Researcher: The target is a DUF5666 domain-containing protein from Chromobacteriaceae, possibly just one domain of it.

Target sequence: MKHLKQASLLAIAMFAFCHAAWAAKPIEVGEDGETRIVLSGTVVGPVQSGSKADGTFFKAFHLKLAQALRFDDGGSCGEQELRSLPLNQGDMARYQGKRIQVRAKVFCQENRTGSYHLSDIEVL

Starting minibinder: SLREELERLLREVEEVVRNPGLSPDEKVAKLKEILEEFRELLRKVKASTAPDAEEIRKEVVRAISNTFDDIFEFEEEAVEERKRRGQ

Predicted complex (target, then binder):
Amino acid sequence: MKHLKQASLLAIAMFAFCHAAWAAKPIEVGEDGETRIVLSGTVVGPVQSGSKADGTFFKAFHLKLAQALRFDDGGSCGEQELRSLPLNQGDMARYQGKRIQVRAKVFCQENRTGSYHLSDIEVL
Amino acid sequence: SLREELERLLREVEEVVRNPGLSPDEKVAKLKEILEEFRELLRKVKASTAPDAEEIRKEVVRAISNTFDDIFEFEEEAVEERKRRGQ
């Protein structure tokens, strides 16, 4: 019985440590839409979501990331972990299927998708 | 008042969006100017102690989000127009 209790405590401690090591700080998103980030990914899509009937329809190319990133505006979108973000800018179709690096603004699109989008996109 | 400023900016957006005399590129440029005015208003609202400041802040943040989408729509329209001209 003593061996099982010790093994359980060690497993619990290792599990808690691993979870703490994975909890990276989210990217803070300003509500003014001026937060800039640099990220790389593959342009995919276009991707459609929502419906016109309730005003949530949205269609854009996405930047698909190799690894998820965490974002938090402390507001309407809150904390989200995302592996792809809409490219909220025209002229993105020419990059379809390509791996690009961008410098872009991040904002919460609260009315259509309830998620973080990239705007003012500069392909580096 | 802060609410009057917000209502004026929302009217300015509507006037740009609905103006048939503006090209898609001209609309994008004007909406980017108005977007800066929304940001200035947001700073005023966040510094304000007015009882309706929090409500107005949320409306300004929503207006910023919607203005990004309006800009996107007209950028797409400009791309489509250039495609029709073979450019």
């Amino acid at each position: 019985m003593k061996h099982l209790k010790q093994a359980s405590l060690l497993a619990i401690a290792m599990f808690a440590f691993c979870h703490a090591a994975w909890a990276a700080k989210p990217i803070e998103v300003g509500e003014d839409g001026e937060t800039r980030i640099v990220l790389s990914g593959t342009v995919v899509g276009p991707v459609q979501s929502g419906s016109k009937a309730d005003g949530t329809f949205f269609k854009a190319f996405h930047l698909k990331l190799a690894q998820a990133l965490r974002f938090d505006d402390g507001g309407s979108c809150g904390e989200q972990e995302l592996r792809s973000l809409p490219l909220n800018q025209g002229d993105m179709a020419r990059y379809q299927g390509k791996r690009i690096q961008v410098r872009a603004k991040v904002f919460c699109q609260e009315n259509r998708t309830g998620s973080y989008h990239l705007s003012d996109i500069e392909v580096l | 008042s802060l609410r009057e400023e917000l209502e004026r900016l929302l009217r300015e957006v509507e006037e740009v969006v609905r103006n048939p005399g503006l090209s898609p590129d001209e609309k994008v440029a004007k909406l980017k100017e108005i977007l800066e005015e929304f940001r200035e208003l947001l700073r005023k609202v966040k510094a304000s102690t007015a009882p309706d400041a929090e409500e107005i802040r949320k409306e300004v943040v929503r207006a910023i989000s919607n203005t990004f989408d309006d800009i996107f729509e007209f950028e797409e329209e400009a791309v489509e127009e250039r495609k029709r001209r073979g450019q």

Where does the binder sit?

Modeller: Its second and third helices cover the target's acidic E31 to E34 loop, strands bearing F58 and F107, the N88 to D91 loop and helical E110 to R112. Every structure and binding outcome here is predicted rather than measured.

Researcher: The binder's K46, in helix 2, forms a salt bridge with target E31. What does K46->R do?

Modeller: Predicted binding is essentially unchanged. Arginine makes the same bridge, so either positive side chain seems to serve. The starting design remains the baseline, the best so far, on which each new design is built.

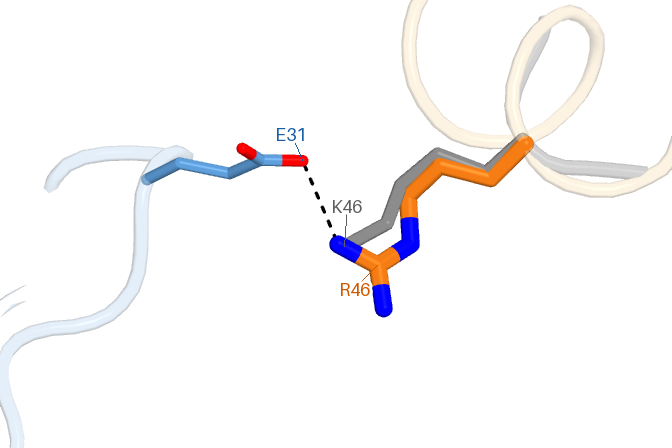
K46->R beside target E31, with the old side chain gray, the new one orange and the target blue. Only one of the repeated predictions is pictured each time, with dashes for its possible hydrogen bonds; the text goes by what most predictions agree on, which may be fewer bonds.

Researcher: In helix 3, D69 hydrogen-bonds to target N88 and Q109 and pairs with R112. What about D69->F?

Modeller: The predicted effect is positive, and this becomes the baseline. The ring lies against target F58 and R112, while binder S65 gains hydrogen bonds to target Q109 and the E110 backbone. Covering an aromatic surface probably pays more than polar contacts that require stripping water from a carboxylate.

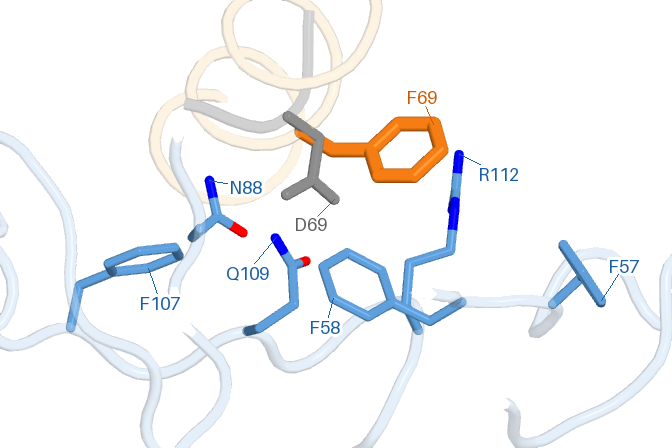
D69->F among target F58, N88, Q109 and R112.

Researcher: Further along, E76 rests against target G90. And E76->V?

Modeller: Predicted binding stays level, so glutamate remains. Valine only grazes target G90, suggesting that this contact matters little.

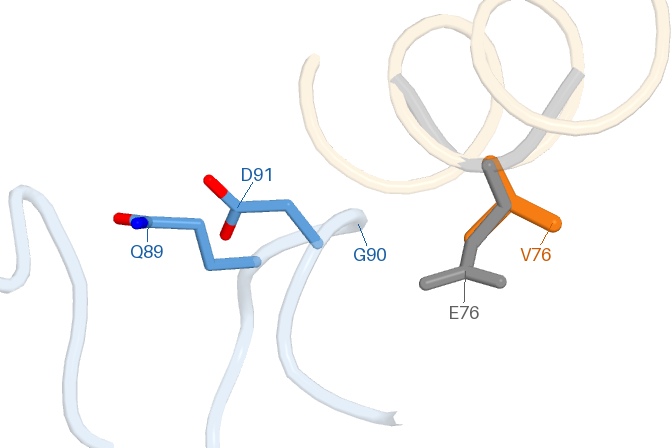
E76->V near target Q89, G90 and D91.

Researcher: Consider E36->K with F72->Y. In helix 2, E36 sits near the like-charged target E34; in helix 3, F72 nestles against target F58, A60, N88 and Q89.

Modeller: The predicted effect is neutral, and neither is kept. Lysine removes the like-charge pairing but finds no steady partner. Tyrosine retains the ring contacts and adds a hydrogen bond to the target's K59 backbone, without evident benefit.

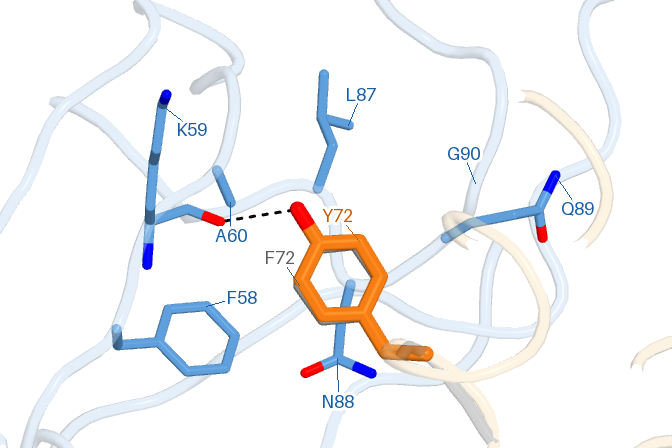
F72->Y among target F58, K59, A60, N88 and Q89.

Researcher: Binder N66 hydrogen-bonds to target N111, and binder F69 covers target F58 and R112. What of N66->D with F69->N?

Modeller: That design is predicted to bind worse and is dropped. Aspartate keeps the bond to target N111, but asparagine only skims its surroundings. Losing the ring's packing is the likely cause.

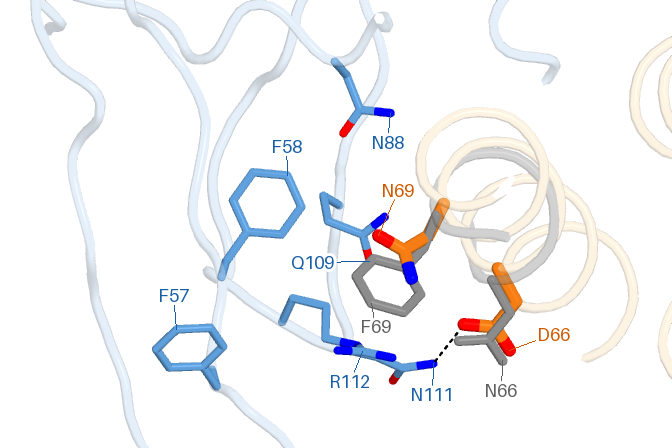
F69->N and N66->D near target F58, N111 and R112.

Researcher: And N66->D alone, at that contact with target N111?

Modeller: Predicted binding is about the same, so the baseline stands. The bond survives, though binder S65 loses side-chain bonds to target Q109 and E110. This points to F69->N as the harmful half of the previous pair.

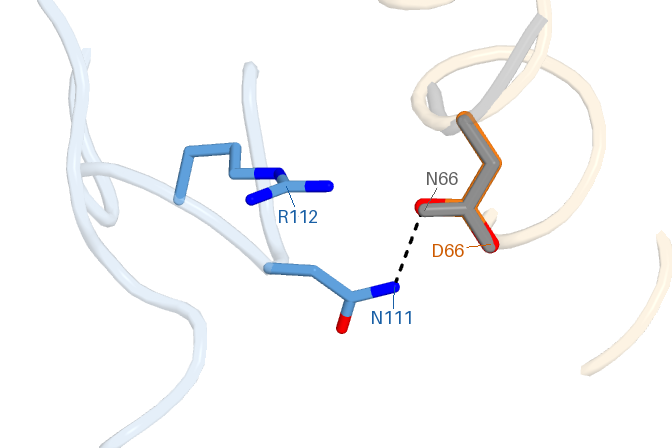
N66->D beside target N111 and R112.

Researcher: With F69 in the binder, K46 still pairs with target E31. How does K46->R fare here?

Modeller: Its predicted effect is again neutral, and lysine stays. Arginine simply reproduces the salt bridge.

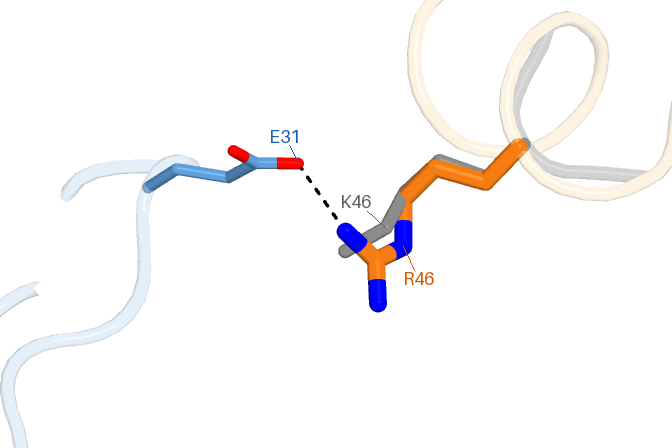
K46->R opposite target E31.

Researcher: In helix 2, R39 forms a salt bridge with target E34 and bonds to the D32 backbone, while L42 leans on target E31 and D32. What about R39->E with L42->K?

Modeller: Predicted binding is sharply reduced, and both are discarded. The binder adopts a different pose, with lysine bonding to the target's T113 backbone and glutamate hardly reaching that residue. Charge reversal beside an acidic loop and loss of leucine packing could each contribute.

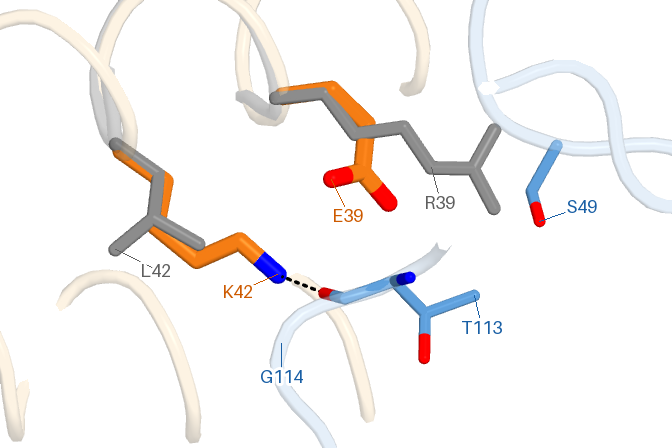
R39->E and L42->K with target S49, T113 and G114, the earlier binder superimposed.

Researcher: In helix 3, R57 pairs with target E31, and F68 touches target G33, F107 and S119. What follows from R57->H with F68->Y?

Modeller: Predicted binding hardly moves, and neither is adopted. Histidine hydrogen-bonds to target E31. Tyrosine stays against target F107 and S119 and bonds to the G33 backbone. These look like comparable substitutes for the old contacts.

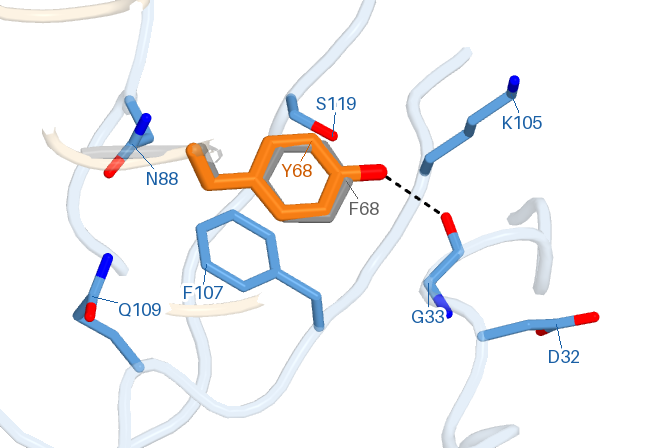
F68->Y near target G33, F107 and S119.

Researcher: Binder R62 makes a salt bridge with target E110 and bonds to N111; binder F69 lies on target F58 and R112. What about R62->N with F69->M?

Modeller: This design is predicted to bind about as well, leaving the baseline in place. Asparagine bonds to target N111 but loses the bridge. Methionine reaches target F58, F107, Q109, R112 and H117, suggesting that hydrophobic bulk can serve here without a ring.

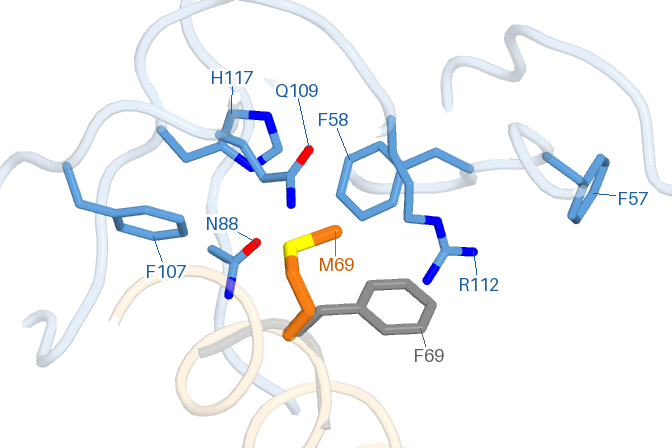
F69->M among target F58, F107, Q109, R112 and H117.

Researcher: Take R62->E with S65->G. The arginine contacts target E110 and N111, and the serine hydrogen-bonds to target Q109 and the E110 backbone.

Modeller: The predicted effect is negative, so neither stays. Glutamate bonds to target N111 without the salt bridge, and glycine retains only the backbone bond to target Q109. Charge reversal, the missing hydroxyl or glycine's tendency to loosen helices might be responsible.

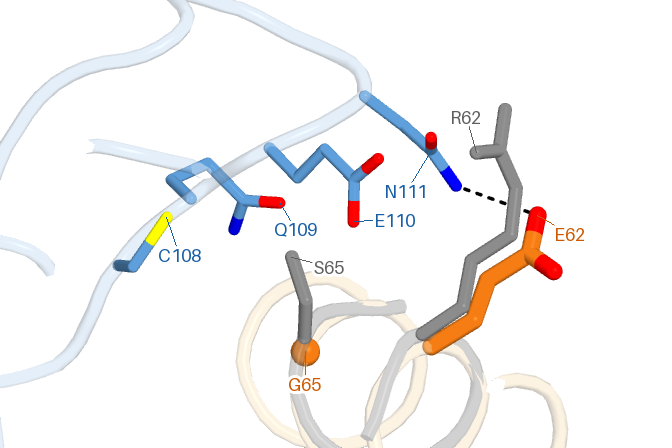
S65->G and R62->E near target Q109, E110 and N111.

Researcher: What about R62->H with F68->I, changing the arginine at target E110 and N111 and the ring at target G33, F107 and S119?

Modeller: Predicted binding is roughly unchanged, and the baseline holds. Histidine hydrogen-bonds to target E110 and N111, while isoleucine touches only target F107. The ring at binder position 68 appears dispensable.

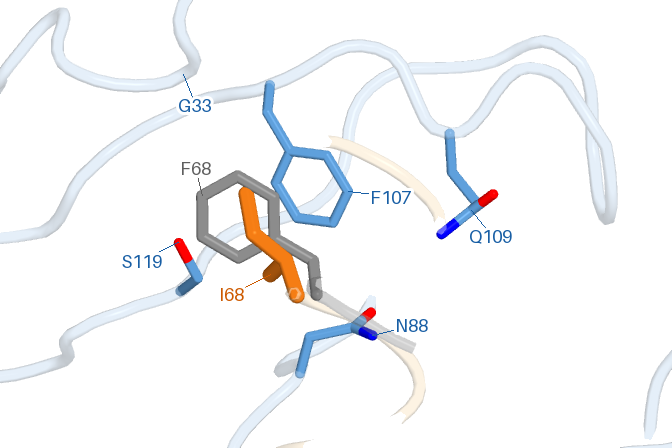
F68->I near target G33, F107 and S119.

Researcher: Now K46->R with F68->K. The original lysine pairs with target E31, and the ring sits against target G33, F107 and S119.

Modeller: Predicted binding is improved, and both replacements enter the baseline. Arginine keeps the bridge. The new K68 lies along target G33 and F107, hydrogen-bonds to the G33 backbone and S119, and forms a salt bridge with target D120. Since K46->R alone is neutral, K68 probably supplies the gain: its carbon chain preserves packing while its charged tip reaches polar partners.

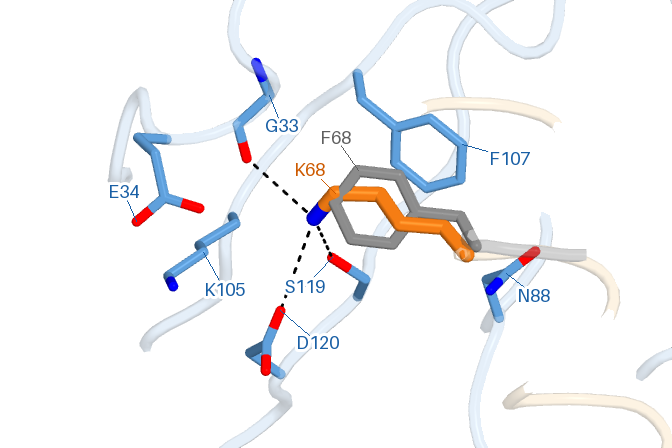
F68->K among target G33, F107, S119 and D120.

Researcher: Binder F72 still contacts target F58, A60, N88 and Q89. What does F72->R do?

Modeller: It is predicted to bind worse, so phenylalanine stays. Arginine bonds to the target's K59 backbone and keeps the other contacts, except with F58. Tyrosine makes that bond while retaining target F58, so lost aromatic packing is a plausible explanation.

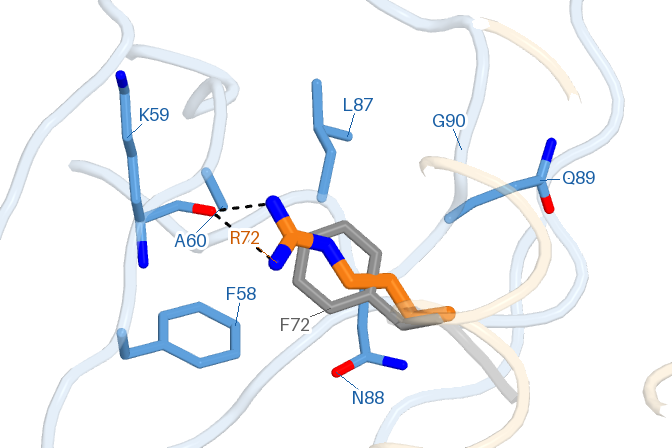
F72->R near target F58, K59, A60, N88 and Q89.

Researcher: And I64->Y with F72->N? The isoleucine, in helix 3, touches target D32, and the phenylalanine occupies that patch around target F58 and A60.

Modeller: The predicted effect is strongly negative, and the pair is dropped. Tyrosine stays on target D32 and bonds to its backbone. Asparagine touches target F58 and N88 and bonds to the Q89 backbone, but loses A60. A small polar residue probably covers this patch poorly, although the bulkier tyrosine may share the blame.

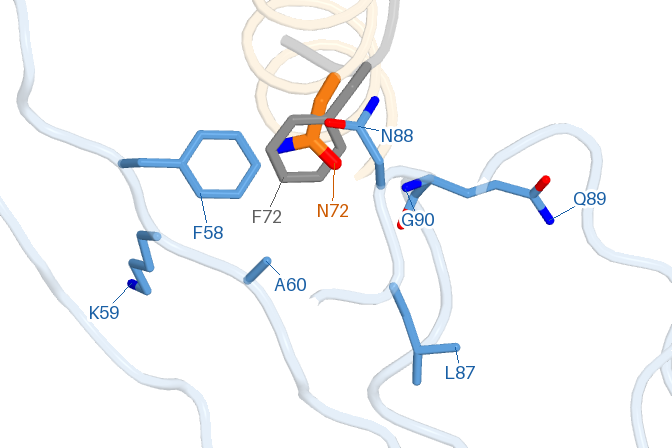
F72->N near target F58, A60, N88 and Q89.

Researcher: Binder R39 pairs with target E34, and binder K68 engages target G33, F107, S119 and D120. What of R39->N with K68->S?

Modeller: This design is predicted to bind far worse and is set aside. The pose changes, leaving serine against target S49 and asparagine just brushing target D54. The lost salt bridges may help position the binder, but their contributions cannot be separated.

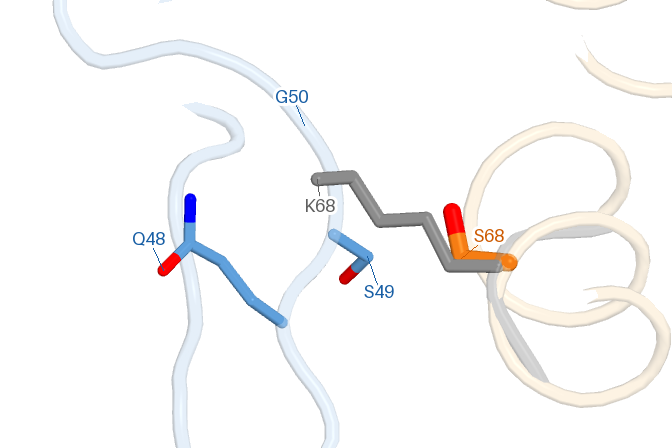
K68->S with target Q48, S49 and G50, the earlier binder superimposed.

Researcher: Binder R62 rests on target E110 and N111, making a salt bridge with the former. What does R62->E do alone?

Modeller: Predicted binding is effectively unchanged, and arginine is retained. Glutamate touches both residues and bonds to target N111, despite the like charge of target E110. That implicates S65->G in the earlier pair, though the baseline differs.

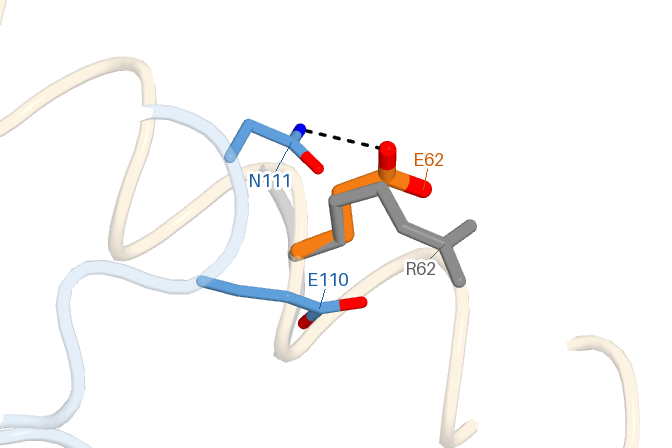
R62->E beside target E110 and N111.

Researcher: Which design is best overall?

Modeller: The one carrying K46->R, F68->K and D69->F. It is predicted to bind far better than the start, with a confidently modelled interface.

Final sequence: SLREELERLLREVEEVVRNPGLSPDEKVAKLKEILEEFRELLRKVRASTAPDAEEIRKEVVRAISNTKFDIFEFEEEAVEERKRRGQ

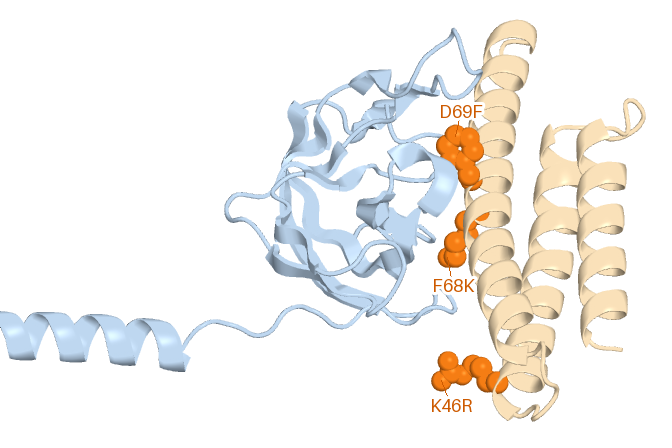
The final complex, with the target pale blue, the binder pale orange and the side chains that differ from the start as orange spheres.

Researcher: What does this target want from a binder?

Modeller: The predictions favor hydrophobic cover around target F58: phenylalanine, or perhaps methionine, at binder position 69, and an aromatic ring at 72. At binder 68 they favor lysine, spanning target F107 to reach D120. The target's acidic loop appears suited to binder R39, L42 and either lysine or arginine at 46, while serine at binder 65 seems worth keeping beside target Q109.

Binder positions 62, 66 and 76 tolerate the replacements seen here, and an added hydrogen bond does not guarantee a predicted gain. The predictions argue against small polar residues at 69 and arginine at 72. From paired replacements, and so less certainly, they also disfavor asparagine at 72, glycine at 65, and giving up R39 together with L42 or K68.